# Varying a nanobody against the sulfur carrier protein ThiS

The target is the sulfur carrier protein ThiS from Verrucomicrobiota.

Target sequence: MSDKIHITANGKPYVIAAQATLPEFLDTLGLAPERVVVERNREALTPAETLKATLANGDNLEIVRIVAGG

Starting nanobody, numbered sequentially along the chain: QVQLQESGGGLVQPGGSLRLSCAASGSIFSRYTFGWYRQAPGKQRELVAAISSKGYTLYADSVKGRFTISRDNAKNTVYLQMNSLKPEDTAVYYCTAQLRGSDVIYWGQGTQVTVSS

The two are predicted to dock like this:
């Protein structure tokens, strides 16, 4: 069984644990879900979706910090 | 705030190993996400590995299976074990620390890793 997946975030390829949640992934980048907007596979996620999403092999993420207040 | 000091860099032959250390001082170590970035001459700085405060890890695809990041909260130290080193791993390696959601990233001064025969 594979215990690793490959994803791309902001154009960079990464390897993370299989079944990693999006919040866990963001945490490794020092980001908080409430301070970013995430587009997964060209679909913008709502805040609720961001908190519960599980990443899959081949996922492509674009992550933008919410600029208001820094 | 956090002060970071890297060590363990040096010259190594292809296929060799090095272990980088990053000693952290200042604020509460256990709350930080730590990362290792590298920058080769003429290239952009890139994230190589990261470890969250809860121990989740991330690796750049280019180093998967060869590098291992770890943290020792008792020693306030982050490590990067680098195995099977290649000439393209030659770079200055920087340790970083960031609180979750903060836009402030603390950087060490860097340690040179050179992989050459």
């Amino acid at each position: 069984m594979s215990d690793k997946i490959h994803i791309t975030a902001n154009g960079k390829p990464y390897v993370i644990a299989a079944q990693a949640t999006l919040p866990e992934f963001l945490d490794t980048l020092g980001l908080a879900p409430e301070r970013v907007v995430v587009e997964r596979n060209r679909e913008a996620l709502t805040p609720a979706e961001t908190l519960k999403a599980t990443l899959a092999n081949g996922d492509n993420l674009e992550i933008v910090r919410i600029v208001a207040g820094g | 705030q956090v002060q970071l000091q890297e060590s363990g860099g040096g010259l190594v032959q292809p296929g060799g190993s090095l272990r980088l250390s990053c000693a952290a001082s200042g604020s509460i170590f256990s709350r930080y996400t730590f990362g290792w970035y590298r920058q080769a001459p003429g290239k952009q700085r890139e994230l190589v590995a990261a470890i969250s405060s809860k121990g989740y890890t991330l690796y750049a695809d280019s180093v998967k299976g060869r590098f291992t990041i770890s943290r020792d909260n008792a020693k306030n130290t982050v490590y990067l074990q680098m195995n099977s080193l290649k000439p393209e791993d030659t770079a200055v390696y920087y340790c970083t620390a960031q609180l979750r959601g903060s836009d402030v990233i603390y950087w060490g001064q860097g340690t040179q890793v050179t992989v050459s025969s």

All structures and effects described here are model predictions, untested by experiment.

## 1. A50S, Y56R and L58M

In the nanobody's CDR2, Ala50 rests on target Thr28, Tyr56 hydrogen-bonds to target Glu24, and Leu58 lies against target Tyr14, Ile16, Phe25, Thr28 and Leu29. Replacing all three is predicted to diminish binding. The variant cannot be placed reliably, and no single substitution can be blamed. The starting design remains the reference, the best so far.

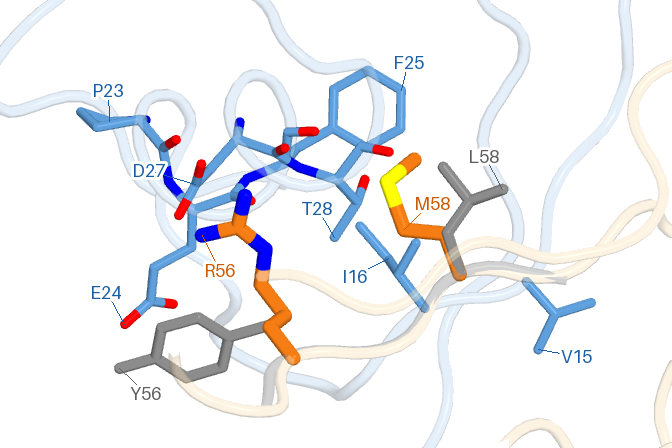
L58M and Y56R overlaid on the earlier pose near target Ile16, Glu24 and Thr28, with old side chains gray, new ones orange and target residues blue. Dashes in these pictures mark polar contacts in a single prediction; the text follows the consensus of the predictions, so the two can differ.

## 2. S52R

CDR2's Ser52 sits against Asp27 and Thr28 of a target helix. Arginine here brings a predicted loss and leaves the binding mode uncertain. Although it could in principle pair with that aspartate, it may be too long for the space.

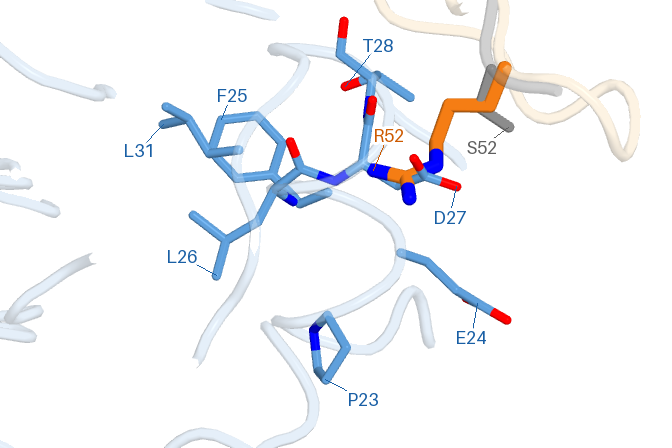
S52R superimposed on the earlier pose beside target Asp27 and Thr28.

## 3. T33S

Thr33, in CDR1, hydrogen-bonds to the backbone of target Asp27 and touches target Thr28. Serine is predicted to diminish binding, and no dependable pose emerges. It keeps the hydroxyl but lacks the methyl group, suggesting that this bit of nonpolar bulk matters.

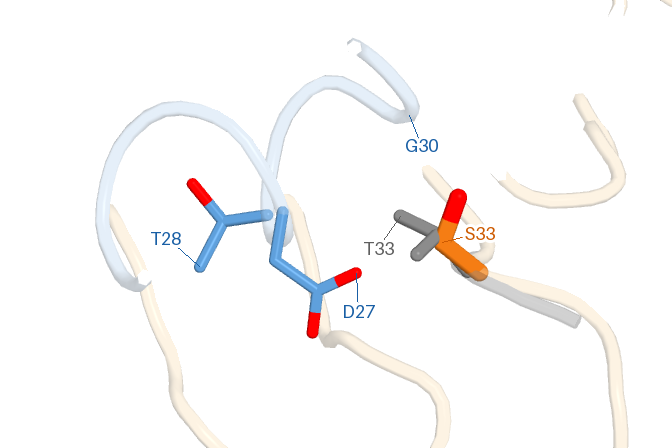
T33S with target Asp27, Thr28 and Gly30.

## 4. Y56V

The nanobody's Tyr56 leans on target Glu24 and hydrogen-bonds to it. Valine yields a large predicted gain, and this variant becomes the reference. The hydrogen bond is gone, but Val56 touches target Ile16 and Thr28 as well as Glu24. A compact aliphatic group probably fits between these residues better than a ring does.

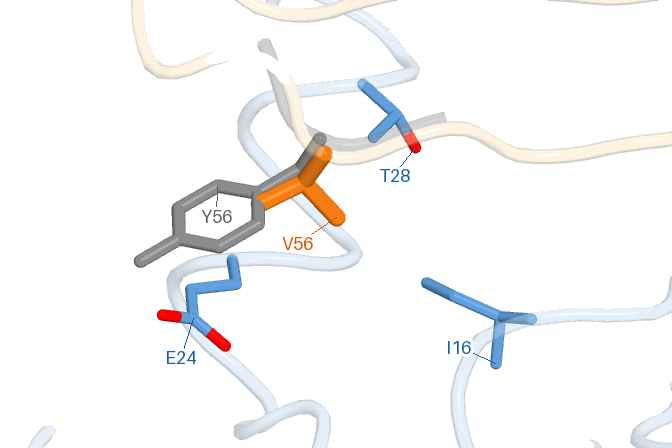
Y56V among target Ile16, Glu24 and Thr28.

## 5. V56G

This substitution removes the valine side chain lying against target Ile16, Glu24 and Thr28. A large predicted loss follows, with no trustworthy placement. Glycine likely leaves a gap and loosens the loop, so the benefit of valine seems to go beyond removing the tyrosine.

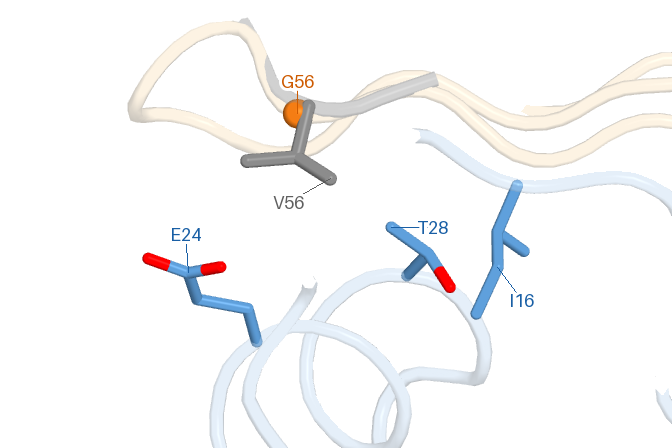
V56G with target Ile16, Glu24 and Thr28.

## 6. T57Y, L58F and R100E

In CDR2, Thr57 grazes target Lys4, Val15 and Ile16, while Leu58 occupies the largely hydrophobic patch around target Phe25. CDR3's Arg100 touches target Ala32 and forms a salt bridge with target Glu34. Together, the substitutions are predicted to diminish binding sharply, and the pose is unresolved. The added rings may crowd the interface and Glu100 may repel the target's glutamate, but these effects cannot be separated.

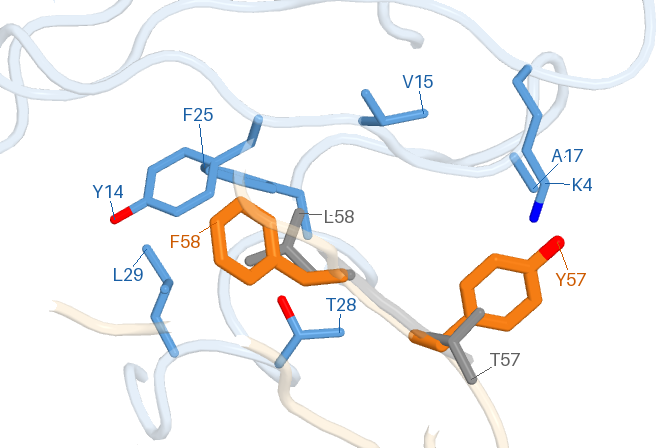
L58F and T57Y laid over the earlier pose near target Tyr14, Val15 and Phe25.

## 7. L58F

Here the only residue replaced is Leu58, which meets target Tyr14, Ile16, Phe25, Thr28 and Leu29. The predicted loss is large, again without a reliable pose. Phenylalanine is also hydrophobic, so its wide, rigid shape is the likely problem. This substitution alone could account for the previous result.

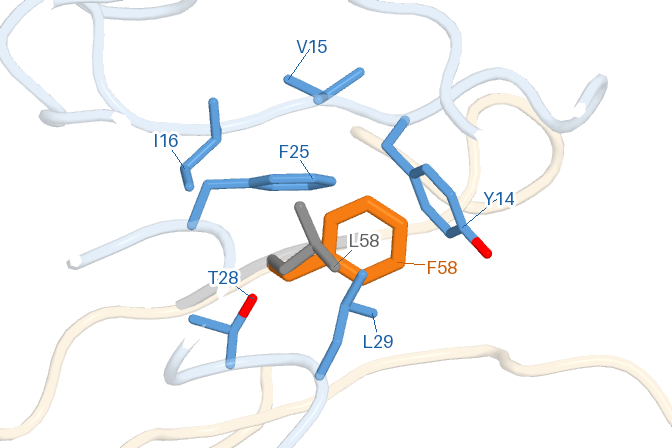
L58F overlaid on the earlier pose among target Tyr14, Ile16, Phe25 and Leu29.

## 8. T33V, V56L and R100T

In the reference, Thr33 hydrogen-bonds to target Asp27 and touches target Thr28. Val56 meets target Ile16, Glu24 and Thr28, and Arg100 contacts target Ala32 and Glu34. The combination is predicted to boost binding and becomes the reference.

Val33 lies against the target's Asp27 and Thr28 without hydrogen bonds, and Leu56 keeps valine's partners. Thr100 gives up the salt bridge but hydrogen-bonds to target Asp27 and touches target Leu31 and Ala32, while the nanobody's Ser52 eases away from Asp27. A short polar residue at 100 may compensate for the hydroxyl lost at 33, though none of the three substitutions can be credited individually.

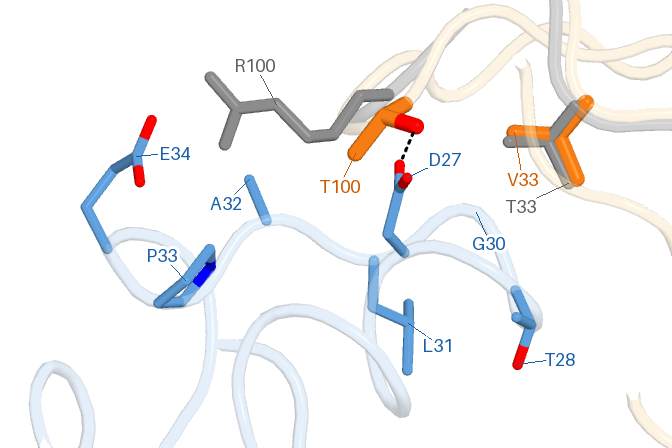
R100T and T33V near target Asp27, Thr28, Ala32 and Glu34.

## 9. V33T, K54S and Q98N

Val33 rests on target Asp27 and Thr28, CDR2's Lys54 has no lasting target contact, and CDR3's Gln98 touches target Gly30. This variant is predicted to diminish binding greatly. Thr33 regains a hydrogen bond to Asp27, Ser54 still has no steady partner, and Asn98 still reaches Gly30. The nanobody's Leu58 loses contact with target Leu29, which might reflect poorer seating, but the contacts do not explain so large a drop.

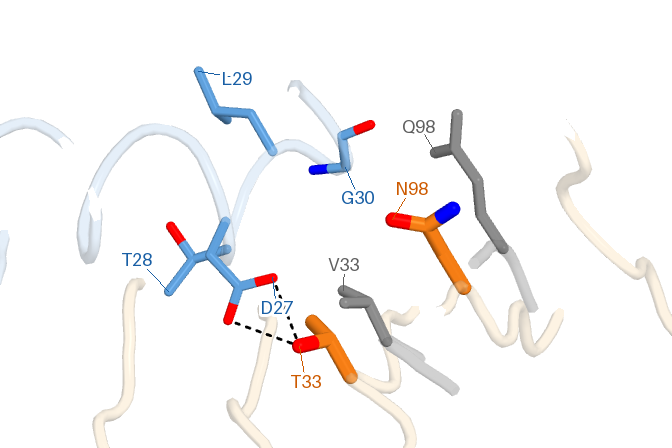
V33T and Q98N with target Asp27, Thr28, Leu29 and Gly30.

## 10. A50L, L58G and S102H

Ala50 touches target Thr28, Leu58 fills the hydrophobic patch, and CDR3's Ser102 only brushes target Gly30. The result is a large predicted loss, with no clear docking position. Removing the leucine side chain probably empties the patch, although the bulkier residues at 50 and 102 could also contribute.

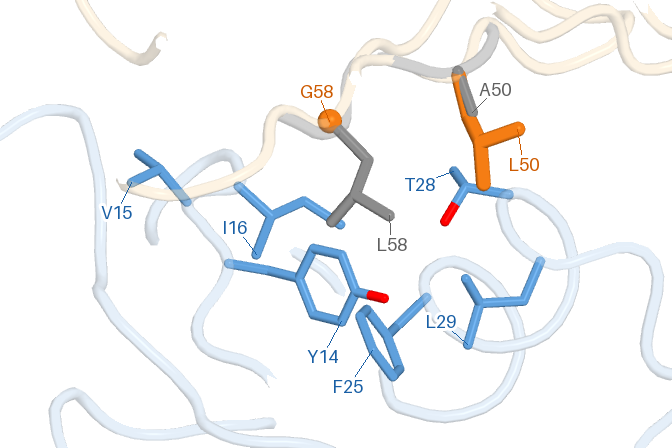
L58G and A50L mapped onto the earlier pose near target Tyr14, Phe25 and Thr28.

## 11. A50Y, L58W and Y59W

Besides Ala50 on target Thr28 and Leu58 in its patch, this variant replaces CDR2's Tyr59, whose backbone hydrogen-bonds to that of target Val15. These substitutions are predicted to diminish binding steeply, leaving the pose in doubt. Large rings at 50 and 58 plausibly overfill the interface, consistent with L58F alone.

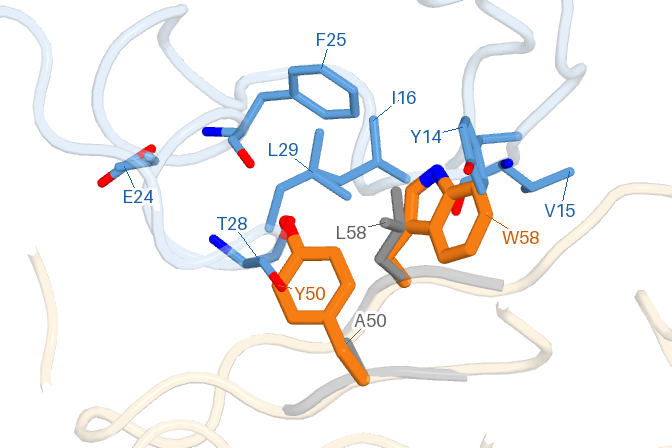
L58W and A50Y superimposed on the earlier pose near target Ile16, Phe25 and Thr28.

## 12. L56V, L58F and Y59I

Leu56 touches target Ile16, Glu24 and Thr28, Leu58 sits in the adjoining patch, and Tyr59 pairs with the backbone of target Val15. Another large predicted loss results, and the complex cannot be modelled with confidence. Valine at 56 was well accommodated earlier, so Phe58 is the leading suspect.

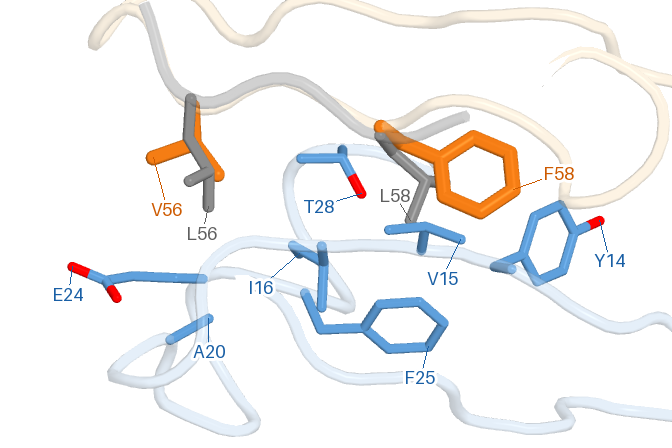
L58F and L56V laid over the earlier pose near target Ile16, Glu24 and Phe25.

## 13. D103W

CDR3's Asp103 forms a salt bridge with target Arg65. With tryptophan, predicted binding is essentially unchanged, so the reference stays. Trp103 lies against the same arginine, and contact between the ring and this cationic side chain may offset the lost charge pair.

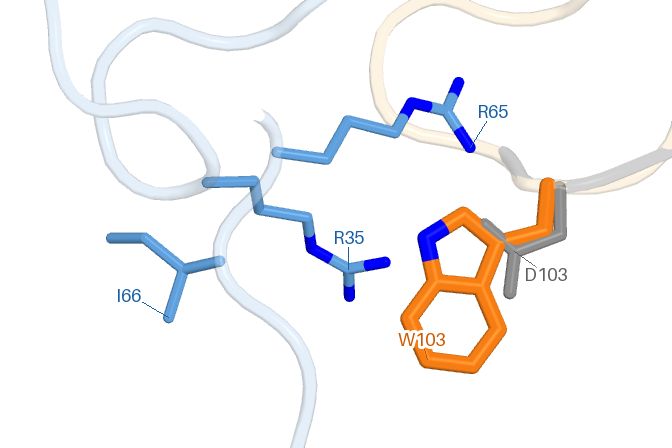
D103W near target Arg35, Arg65 and Ile66.

## 14. Y59M

The nanobody's Tyr59 holds target Val15 through a main-chain hydrogen bond. Methionine makes little difference to predicted binding and is not adopted at this step. Met59 keeps the bond, which presumably explains the tolerance, since that interaction does not use the side chain.

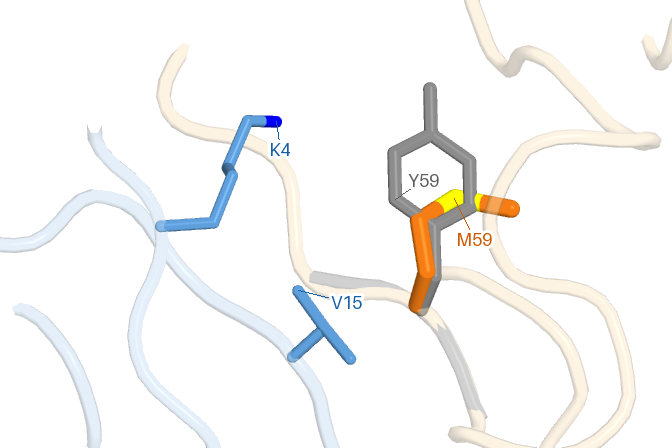
Y59M beside target Lys4 and Val15.

## 15. V33A, T57H and T100N

Val33 contacts target Asp27 and Thr28, and Thr57 skims target Val15 and Ile16. Thr100 hydrogen-bonds to target Asp27 and touches target Leu31 and Ala32. Replacing them gives a large predicted loss and no credible pose. Alanine may be too small at 33, as serine appeared to be, but the other substitutions are not ruled out.

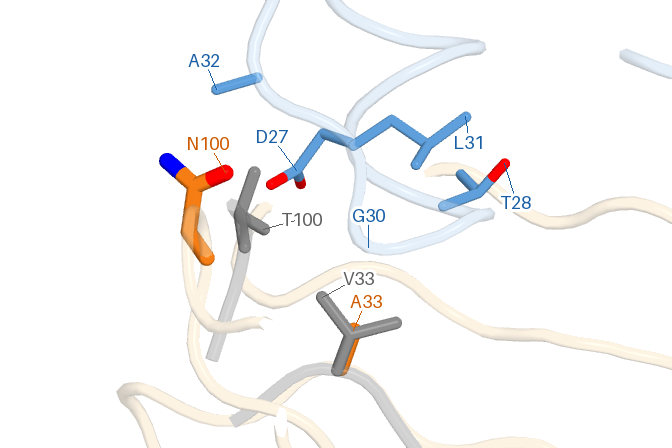
T100N and V33A with target Asp27, Thr28, Leu31 and Ala32.

## 16. S52N, L56S and T100H

Ser52 now makes only glancing contact with target Asp27 and Thr28. Leu56 covers target Ile16, Glu24 and Thr28, and Thr100 hydrogen-bonds to target Asp27. The variant is predicted to diminish binding markedly, and its position is uncertain. Serine at 56 probably sacrifices nonpolar contact, as glycine did, and histidine may fit poorly at 100.

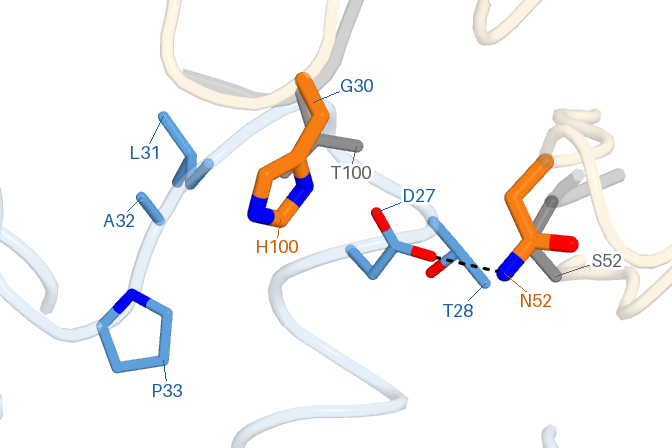
T100H and S52N near target Asp27, Thr28, Leu31 and Ala32.

## 17. S52N, Y59M and D103W

In the reference, Ser52 grazes target Asp27 and Thr28, Tyr59 bonds to the backbone of target Val15, and Asp103 pairs with target Arg65. These substitutions produce a predicted gain, and all three are kept.

Asn52 hydrogen-bonds to target Asp27 and rests on target Thr28, Met59 retains the backbone bond, and Trp103 touches both Arg35 and Arg65 of the target. Elsewhere, the nanobody's Thr100 gains contact with target Gly30, and its Ala50 loses contact with target Thr28. Because Y59M and D103W were each neutral alone, Asn52 is a plausible contributor, but it is never tried by itself and the three may act together.

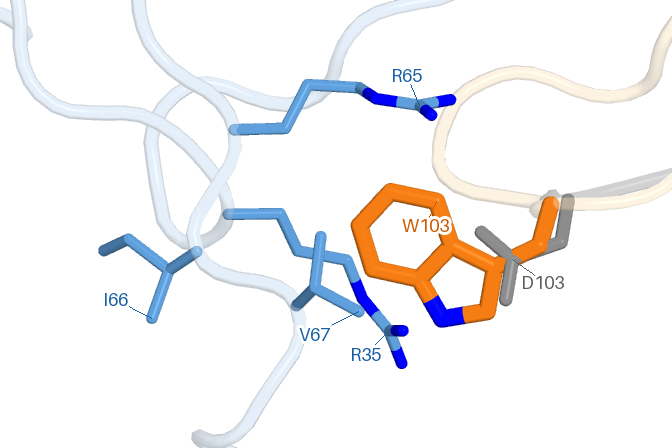
D103W with target Arg35, Arg65, Ile66 and Val67.

## What the predictions favor against ThiS

Variant 17 is the best design overall, carrying T33V, S52N, Y56L, Y59M, R100T and D103W. Its interface is modelled with confidence, and it shows a large predicted gain over the start.

Final sequence: QVQLQESGGGLVQPGGSLRLSCAASGSIFSRYVFGWYRQAPGKQRELVAAINSKGLTLMADSVKGRFTISRDNAKNTVYLQMNSLKPEDTAVYYCTAQLTGSWVIYWGQGTQVTVSS

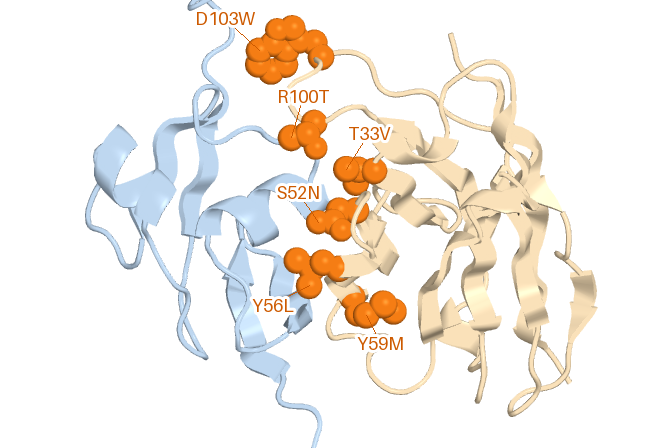
The final complex, with the target pale blue, the nanobody pale orange and side chains that differ from the start as orange spheres.

The predictions favor aliphatic side chains on the surface formed by the target's Tyr14 and Ile16 and its helix from Glu24 to Leu29. Nanobody position 58 does best with leucine, as every variant replacing it fares worse. Position 56 suits valine or leucine, and position 33 carries valine against target Thr28.

Around this core, the best design offers target Asp27 hydrogen bonds from the short polar residues Asn52 and Thr100. Nanobody residues 59, 61 and 101 make backbone pairings with target Val15, Pro13 and Gly30, respectively, while framework Asp61 and Lys64 hydrogen-bond to target His6. Position 59 accepts tyrosine or methionine, and position 103 accepts aspartate or tryptophan opposite target Arg65.

The clearest choices to avoid in the nanobody are phenylalanine at 58, glycine at 56, serine at 33 and arginine at 52, each of which brings a predicted loss on its own.